Fitting a nanobody to a Paragonimus UPF0506 protein

A site built mostly from loops poses a mixed chemical problem: its greasy side chains favor burial, while its exposed backbone needs hydrogen-bond partners to replace any displaced water. Here that site belongs to a UPF0506 domain-containing protein from Paragonimus. All structures and outcomes below are computed, not measured.

Target: MMTGCVIFWSVLLLLTVKEARADDCKEVGEICDGTVFNRCCGELRCQRTFTSRGTCRQCIANGYLCGTDSHCCSKNCYFFQCRS

Starting nanobody: QVQLVESGGGSVQAGGSLRLSCAASGKGFSILNMGWFRQAPGKEREGVAALNPNTGRTYYADSVKGRFTVSLDNAKNTVYLQMNSLKPEDTALYYCAAVALVRVRGGTPELALYWGQGTQVTVSA

Here is the predicted structure of the unmutated complex.
């Protein structure tokens, strides 16, 4: 009985930890923030503003934060933001 | 992981000059863009000047073109803003900003935005 109770509680803890695992990357549309816990999967980019967390996208839309031209859907990164 | 330290603000009369400095320090990052924003009382924060350290490409707000020059000391990760022909309208809190790629364990490096503490520029008529 005690062994079974410990196993059941351990499974509940594993389910909670599973949701917080560092290897769970974020898919398109999910929240990202640049930490290992909220990183985008694969080649997805974190589409965010100057002040907030963002969402994972294949490329960054106009008006959102960028570092280089290739980050933008438009291929134009101007003054920290993607533009046409 | 990136720290930005501004200096060089102060008070001057219209027509004067000031030079702002912003040093970036820290570990595990690559700077992609670095530059200056400003915020005057009752106004939104606006971009002033920026520079891509890898290409040397510079960007200026229309209101400062020809008067302000952004430059970089590559060896020190320091960006400068030379402000000439200053006007009372240039009075604001000036912030250094940087966009960096920060290494994240187990994934693609992520974009991060960093701000300095701000340095006051006051231009009297």
């Amino acid at each position: 009985m005690m062994t079974g109770c410990v196993i059941f509680w351990s499974v509940l803890l594993l389910l909670t930890v599973k949701e917080a695992r560092a290897d769970d990357c974020k898919e398109v549309g999910e929240i990202c923030d640049g930490t290992v816990f909220n990183r985008c999967c694969g080649e997805l980019r974190c589409q965010r503003t100057f002040t907030s967390r963002g969402t994972c996208r294949q490329c960054i839309a106009n008006g959102y934060l960028c570092g280089t031209d290739s980050h933008c859907c438009s291929k134009n990164c101007y003054f920290f933001q993607c533009r046409s | 992981q990136v720290q930005l330290v501004e200096s060089g603000g102060g008070s001057v009369q219209a027509g004067g000059s000031l030079r702002l400095s912003c040093a970036a320090s820290g570990k595990g990052f690559s700077i992609l863009n670095m530059g200056w924003f400003r915020q005057a009382p009752g106004k939104e924060r606006e971009g002033v000047a920026a520079l891509n350290p890898n290409t040397g490409r510079t960007y200026y707000a229309d209101s400062v073109k020809g008067r302000f020059t952004v430059s970089l000391d590559n060896a020190k990760n320091t960006v400068y803003l030379q402000m000439n022909s200053l006007k009372p309208e240039d009075t604001a809190l000036y912030y250094c900003a940087a966009v960096a790629l920060v290494r994240v364990r187990g994934g693609t490096p992520e974009l991060a935005l960093y701000w300095g503490q701000g340095t006051q520029v006051t231009v009297s008529a």

Numbering is sequential along each chain, not an antibody scheme. Each round mutates the baseline, the best design so far. Mutated residues are always the binder's, and their contact partners are the target's.

1. L32->Y/N33->M/R57->Y alters CDR1 and CDR2. L32 rests on target G67, N33 hydrogen-bonds to that glycine's backbone and touches F80, and R57 forms a salt bridge with D69. The variant ranks worse and has no reliable pose. Giving up polar contacts may be the cost.

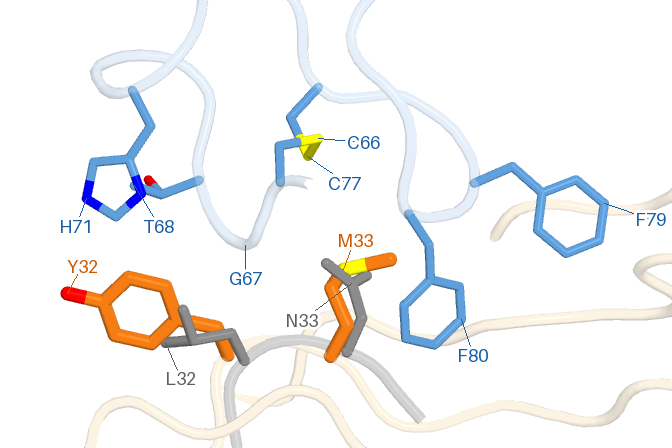
L32->Y/N33->M near target G67 and F80, with old side chains gray, new ones orange and target residues blue. Here and below, any dashes link polar atoms that lie close in one sampled model; the discussion ignores those that don't recur across predictions.

2. L32->N/N33->L/A50->W/G106->W changes the same CDR1 pair, plus A50, lying against target F79 and F80, and G106, whose backbone bonds to R39. It ranks far worse. No trustworthy placement emerges, though tryptophan could plausibly crowd either small position.

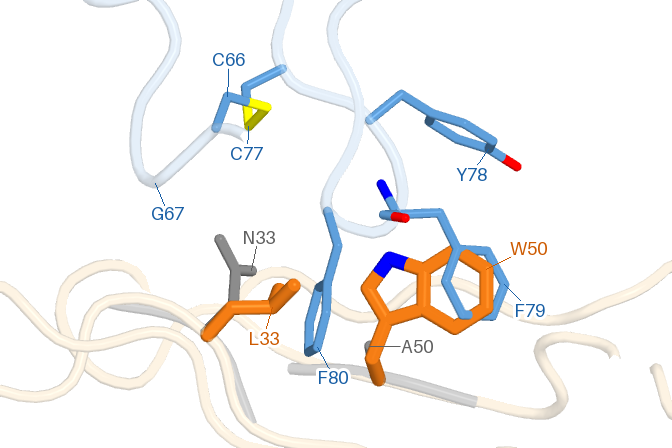
N33->L/A50->W laid onto the baseline pose, near target G67, F79 and F80.

3. N33->V/R57->F/A97->Y replaces the polar partners of target G67 and D69, along with a CDR3 alanine grazing F80. The result is far worse, with the pose unresolved. Lost hydrogen bonding and added bulk are both suspects.

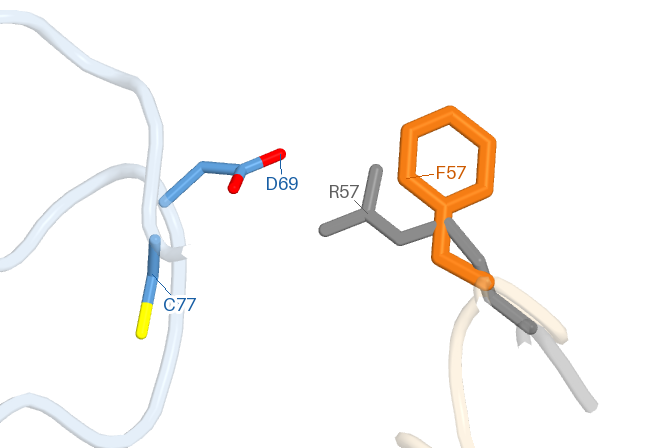
R57->F superimposed on the baseline pose, beside target D69 and C77.

4. V99->Y/G107->E/L111->V lies within CDR3, where V99 contacts target L65 and F80, G107 brushes R39, and L111 meets C66 and H71. This ranks worse, and the model is too uncertain to say why.

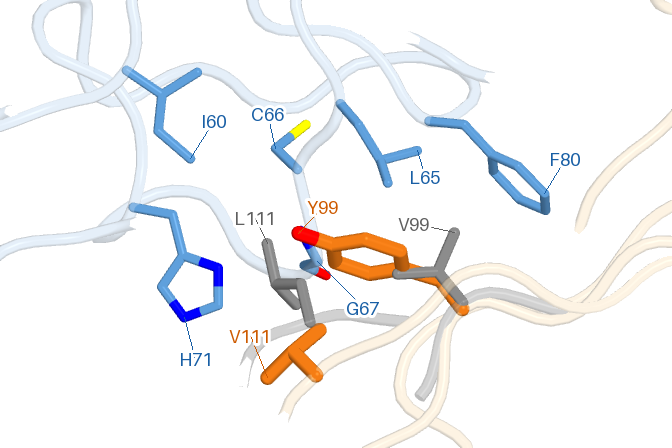
V99->Y/L111->V overlaid on the baseline pose, near target L65, C66, H71 and F80.

5. L32->Q/N33->W/V99->F/R105->W reworks the residues facing target L65, G67 and F80, plus an arginine skimming R39. The ranking is about level, and the baseline stays. Q32 bonds to target T68, W33 spreads over C77 through F80, and F99 adds C66 and G67, while W105 finds no lasting partner. Broader packing may offset the binder's lost hydrogen bonds to target G67 and G42.

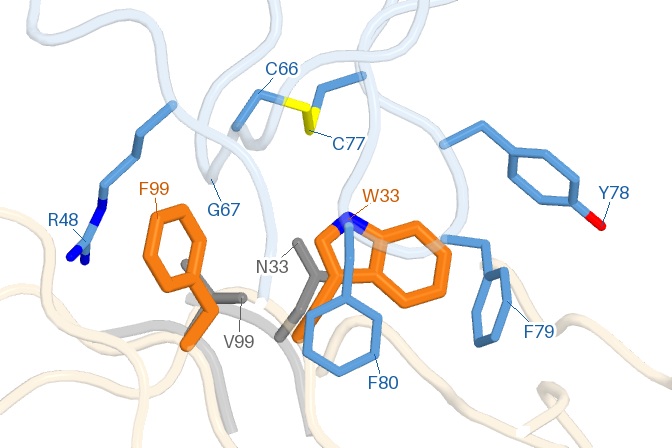
N33->W/V99->F with target C66, G67 and C77 through F80.

6. In G35->S/T108->M/L111->R, the glycine just reaches target F80, the threonine bonds to the G42 backbone, and the leucine leans on C66 and H71. The design ranks worse. Its pose is unreliable, but putting charge in the leucine's packed position may be costly.

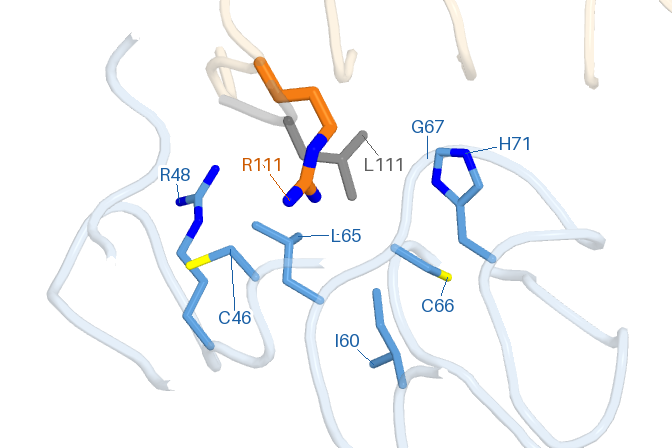
L111->R near target L65, C66 and H71.

7. L32->E/R57->Y/G107->R changes the neighbors of target G67, D69 and, more loosely, R39. The ranking hardly moves, so nothing is kept. E32 still touches G67, and Y57 has no stable contact. R107 pairs with target D23 but sits near the like-charged R39, so electrostatic gains and losses may cancel.

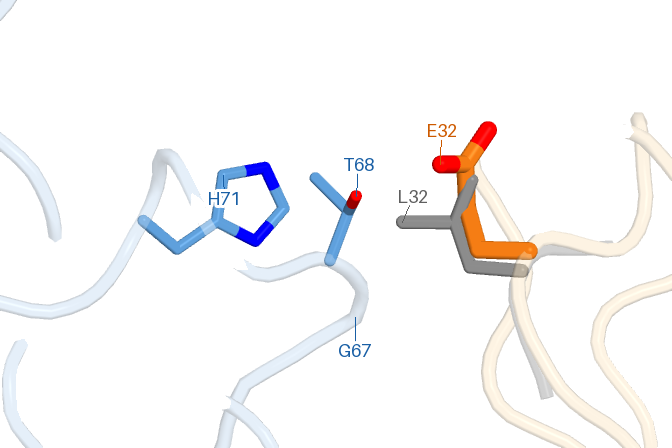
L32->E beside target G67, T68 and H71.

8. N33->R alone replaces the CDR1 asparagine that bonds to target G67 and touches F80. It ranks better and becomes the baseline. R33 keeps both contacts and adds hydrogen bonds to the target backbone at C77 and F79. Arginine's reach and broad, donor-rich guanidinium probably let it span carbonyls that asparagine cannot.

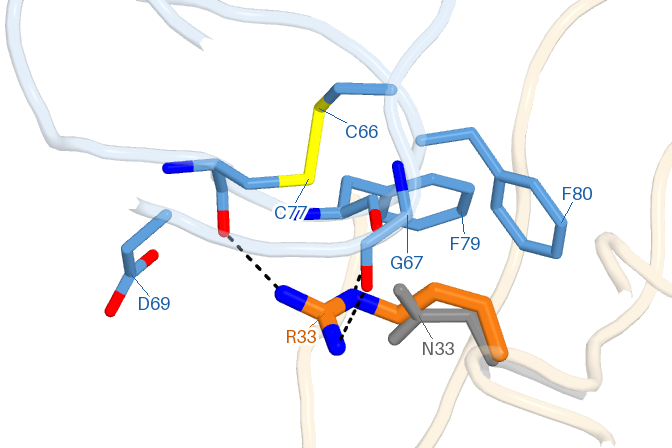
N33->R among target G67, C77, F79 and F80.

9. Y59->H shrinks a CDR2 ring lying against target Y78 and F79. The variant ranks worse. H59 retains both neighbors and even bonds to the F79 backbone, so the contacts alone do not explain this. Perhaps the smaller, more polar ring covers the aromatics less well.

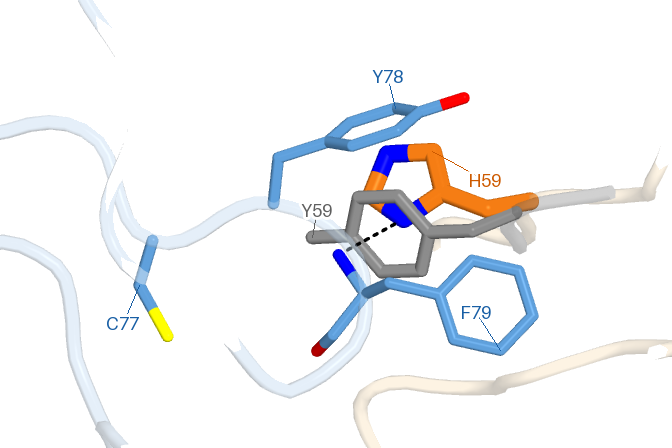
Y59->H beside target Y78 and F79.

10. M34->R/V104->L/R105->P/T108->R replaces a valine resting on target V36, and residues 34, 105 and 108, which only graze F80, V36 and G42 respectively. The set ranks better and is carried forward. R108 forms a salt bridge with target E43, L104 shifts to T35, and R34 and P105 stay peripheral. The charge pair is a plausible contributor, though no mutation is isolated.

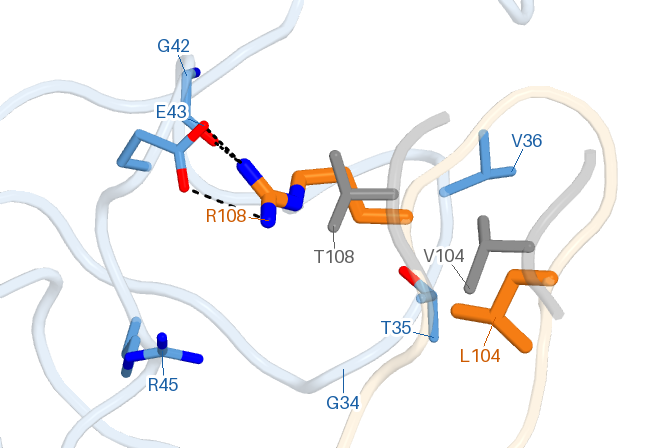
V104->L/T108->R near target T35, V36, G42 and E43.

11. R33->K/V99->S/L113->P changes the arginine spanning target G67, C77 and F79, the valine on L65 and F80, and the leucine on F50 and F80. This ranks far worse. Of the arginine's hydrogen bonds, K33 keeps only that to F79. S99 bonds to the target's C66 backbone, and P113 meets R48, F50 and L65. A thinner polar network and poorer cover of F80 may both matter.

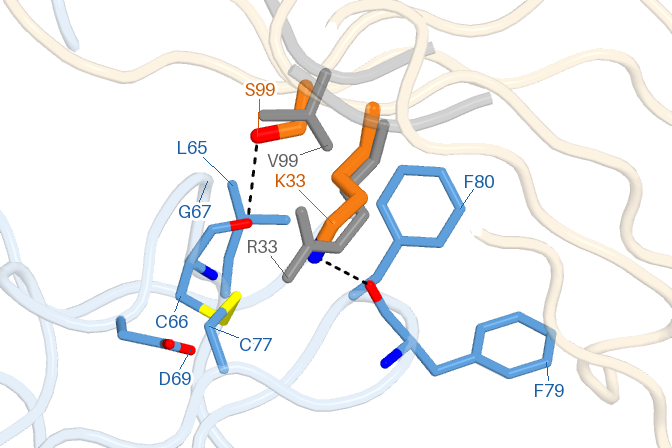
R33->K/V99->S with target C66, G67, F79 and F80.

12. R33->K/G35->M/R108->Q alters that same arginine, the glycine near target F80, and the partner of E43. The outcome is again far worse. K33 bonds only to target F79, M35 scarcely reaches F80, and Q108 trades the salt bridge for a bond to the E43 backbone. Both lysine variants suggest that charge alone is insufficient at 33, although each carries other mutations.

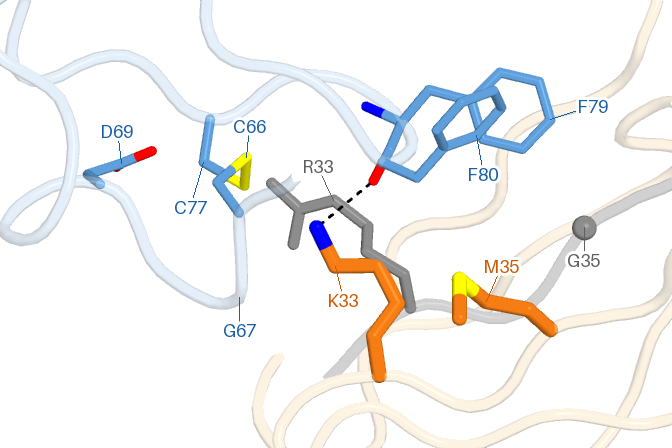
R33->K/G35->M near target G67, C77, F79 and F80.

13. R33->Y/G35->W/G106->I/R108->H replaces the arginines holding the target's backbone and E43, and the glycines bordering F80 and R39. It ranks far worse, with no dependable pose. Crowding may compound the removal of the arginines.

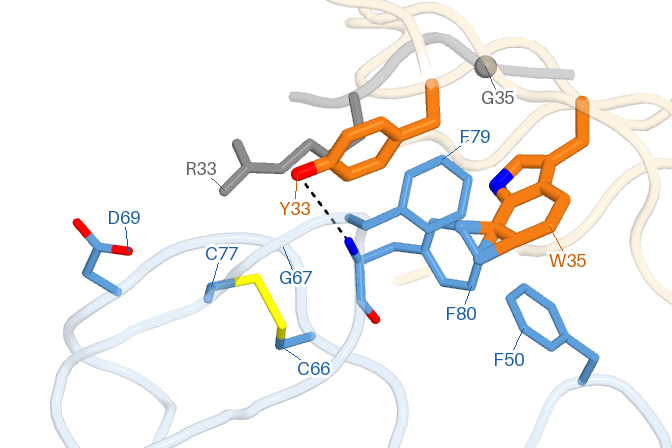
R33->Y/G35->W near target F50, G67, F79 and F80.

14. L32->Q/G35->R/R108->Y changes the residues touching target G67, skirting F80 and pairing with E43. The design ranks far worse and cannot be placed with confidence. Burying a long, charged side chain at 35 or losing the salt bridge could be responsible.

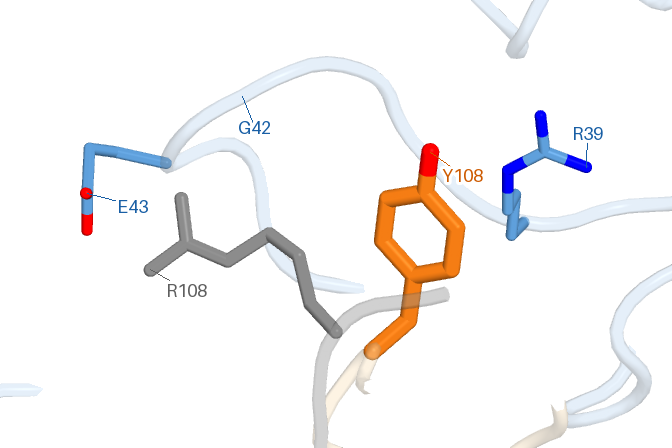
R108->Y beside target R39, G42 and E43.

15. R33->M/R57->K/G106->R/A112->F swaps the backbone-binding arginine and residues lightly touching target Y78, R39 and R48. It comes out far worse. M33 touches only target F80, while R106 pairs with D23 and F112 rests on G34. These additions apparently cannot replace hydrogen bonds that methionine's side chain is unable to donate.

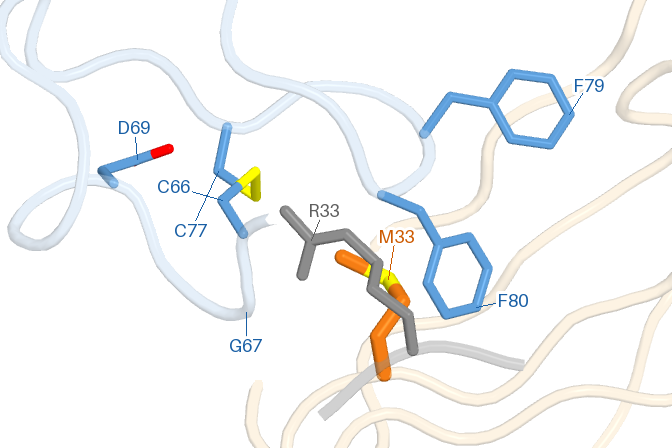
R33->M among target G67, C77, F79 and F80.

16. P53->V/P109->E/A112->Q replaces CDR2 and CDR3 prolines with no persistent contact, and an alanine grazing target R48. This ranks better and is kept. Q112 bonds to the target's G34 backbone, and binder R33 gains a salt bridge with target D69. Either may help, while V53 and E109 stay off the target and could act through loop shape.

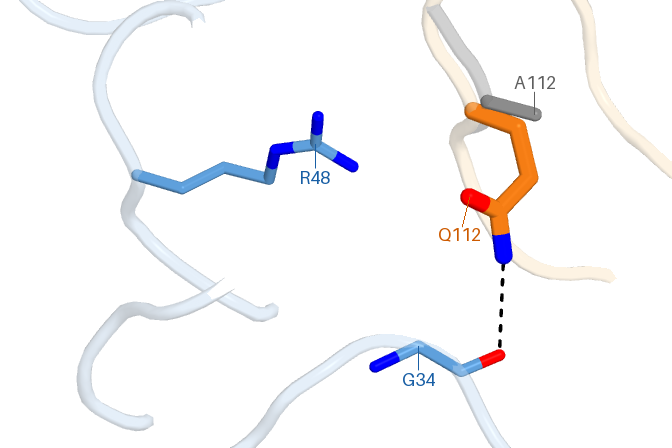
A112->Q with target G34 and R48.

The best design combines rounds 8, 10 and 16. It ranks far better than the start, and its predicted interface is moderately confident.

Final nanobody: QVQLVESGGGSVQAGGSLRLSCAASGKGFSILRRGWFRQAPGKEREGVAALNVNTGRTYYADSVKGRFTVSLDNAKNTVYLQMNSLKPEDTALYYCAAVALVRLPGGREELQLYWGQGTQVTVSA

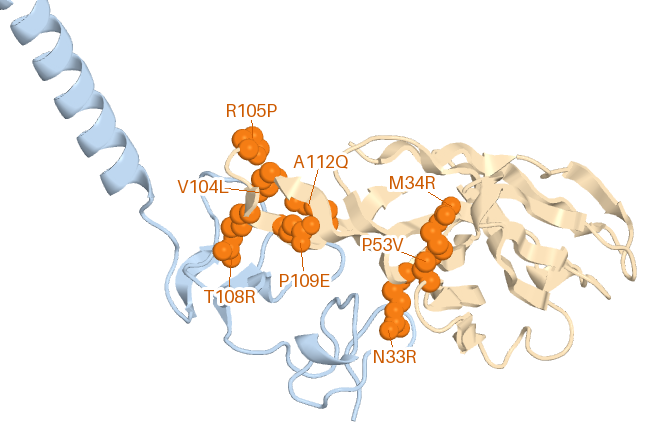
The final complex, with the target pale blue, the binder pale orange and side chains that differ from the start as orange spheres.

The predictions favor a binder that covers the target's aromatics while satisfying the nearby backbone. The clearest preference is arginine at binder position 33, bonding to target G67, C77 and F79 and pairing with D69. Tryptophan there is tolerated in one combination. Around it, binder F37, A50, A97, V99, L113 and W115 supply a nonpolar face for target F50, F79 and F80, and tyrosine outranks histidine at 59 against target Y78 and F79.

In CDR3, the predictions favor aliphatic packing at 104 and 111 and long hydrogen-bond donors at 108 and 112, on the weaker evidence of grouped mutations. Binder R108 ends up bonding to the backbone of target C40, G42 and L44, so its value may not depend on the E43 salt bridge. The models argue against giving up either R33 or R108, and against enlarging binder G35, A50 or A97 beside target F80, although none of those changes is tested alone.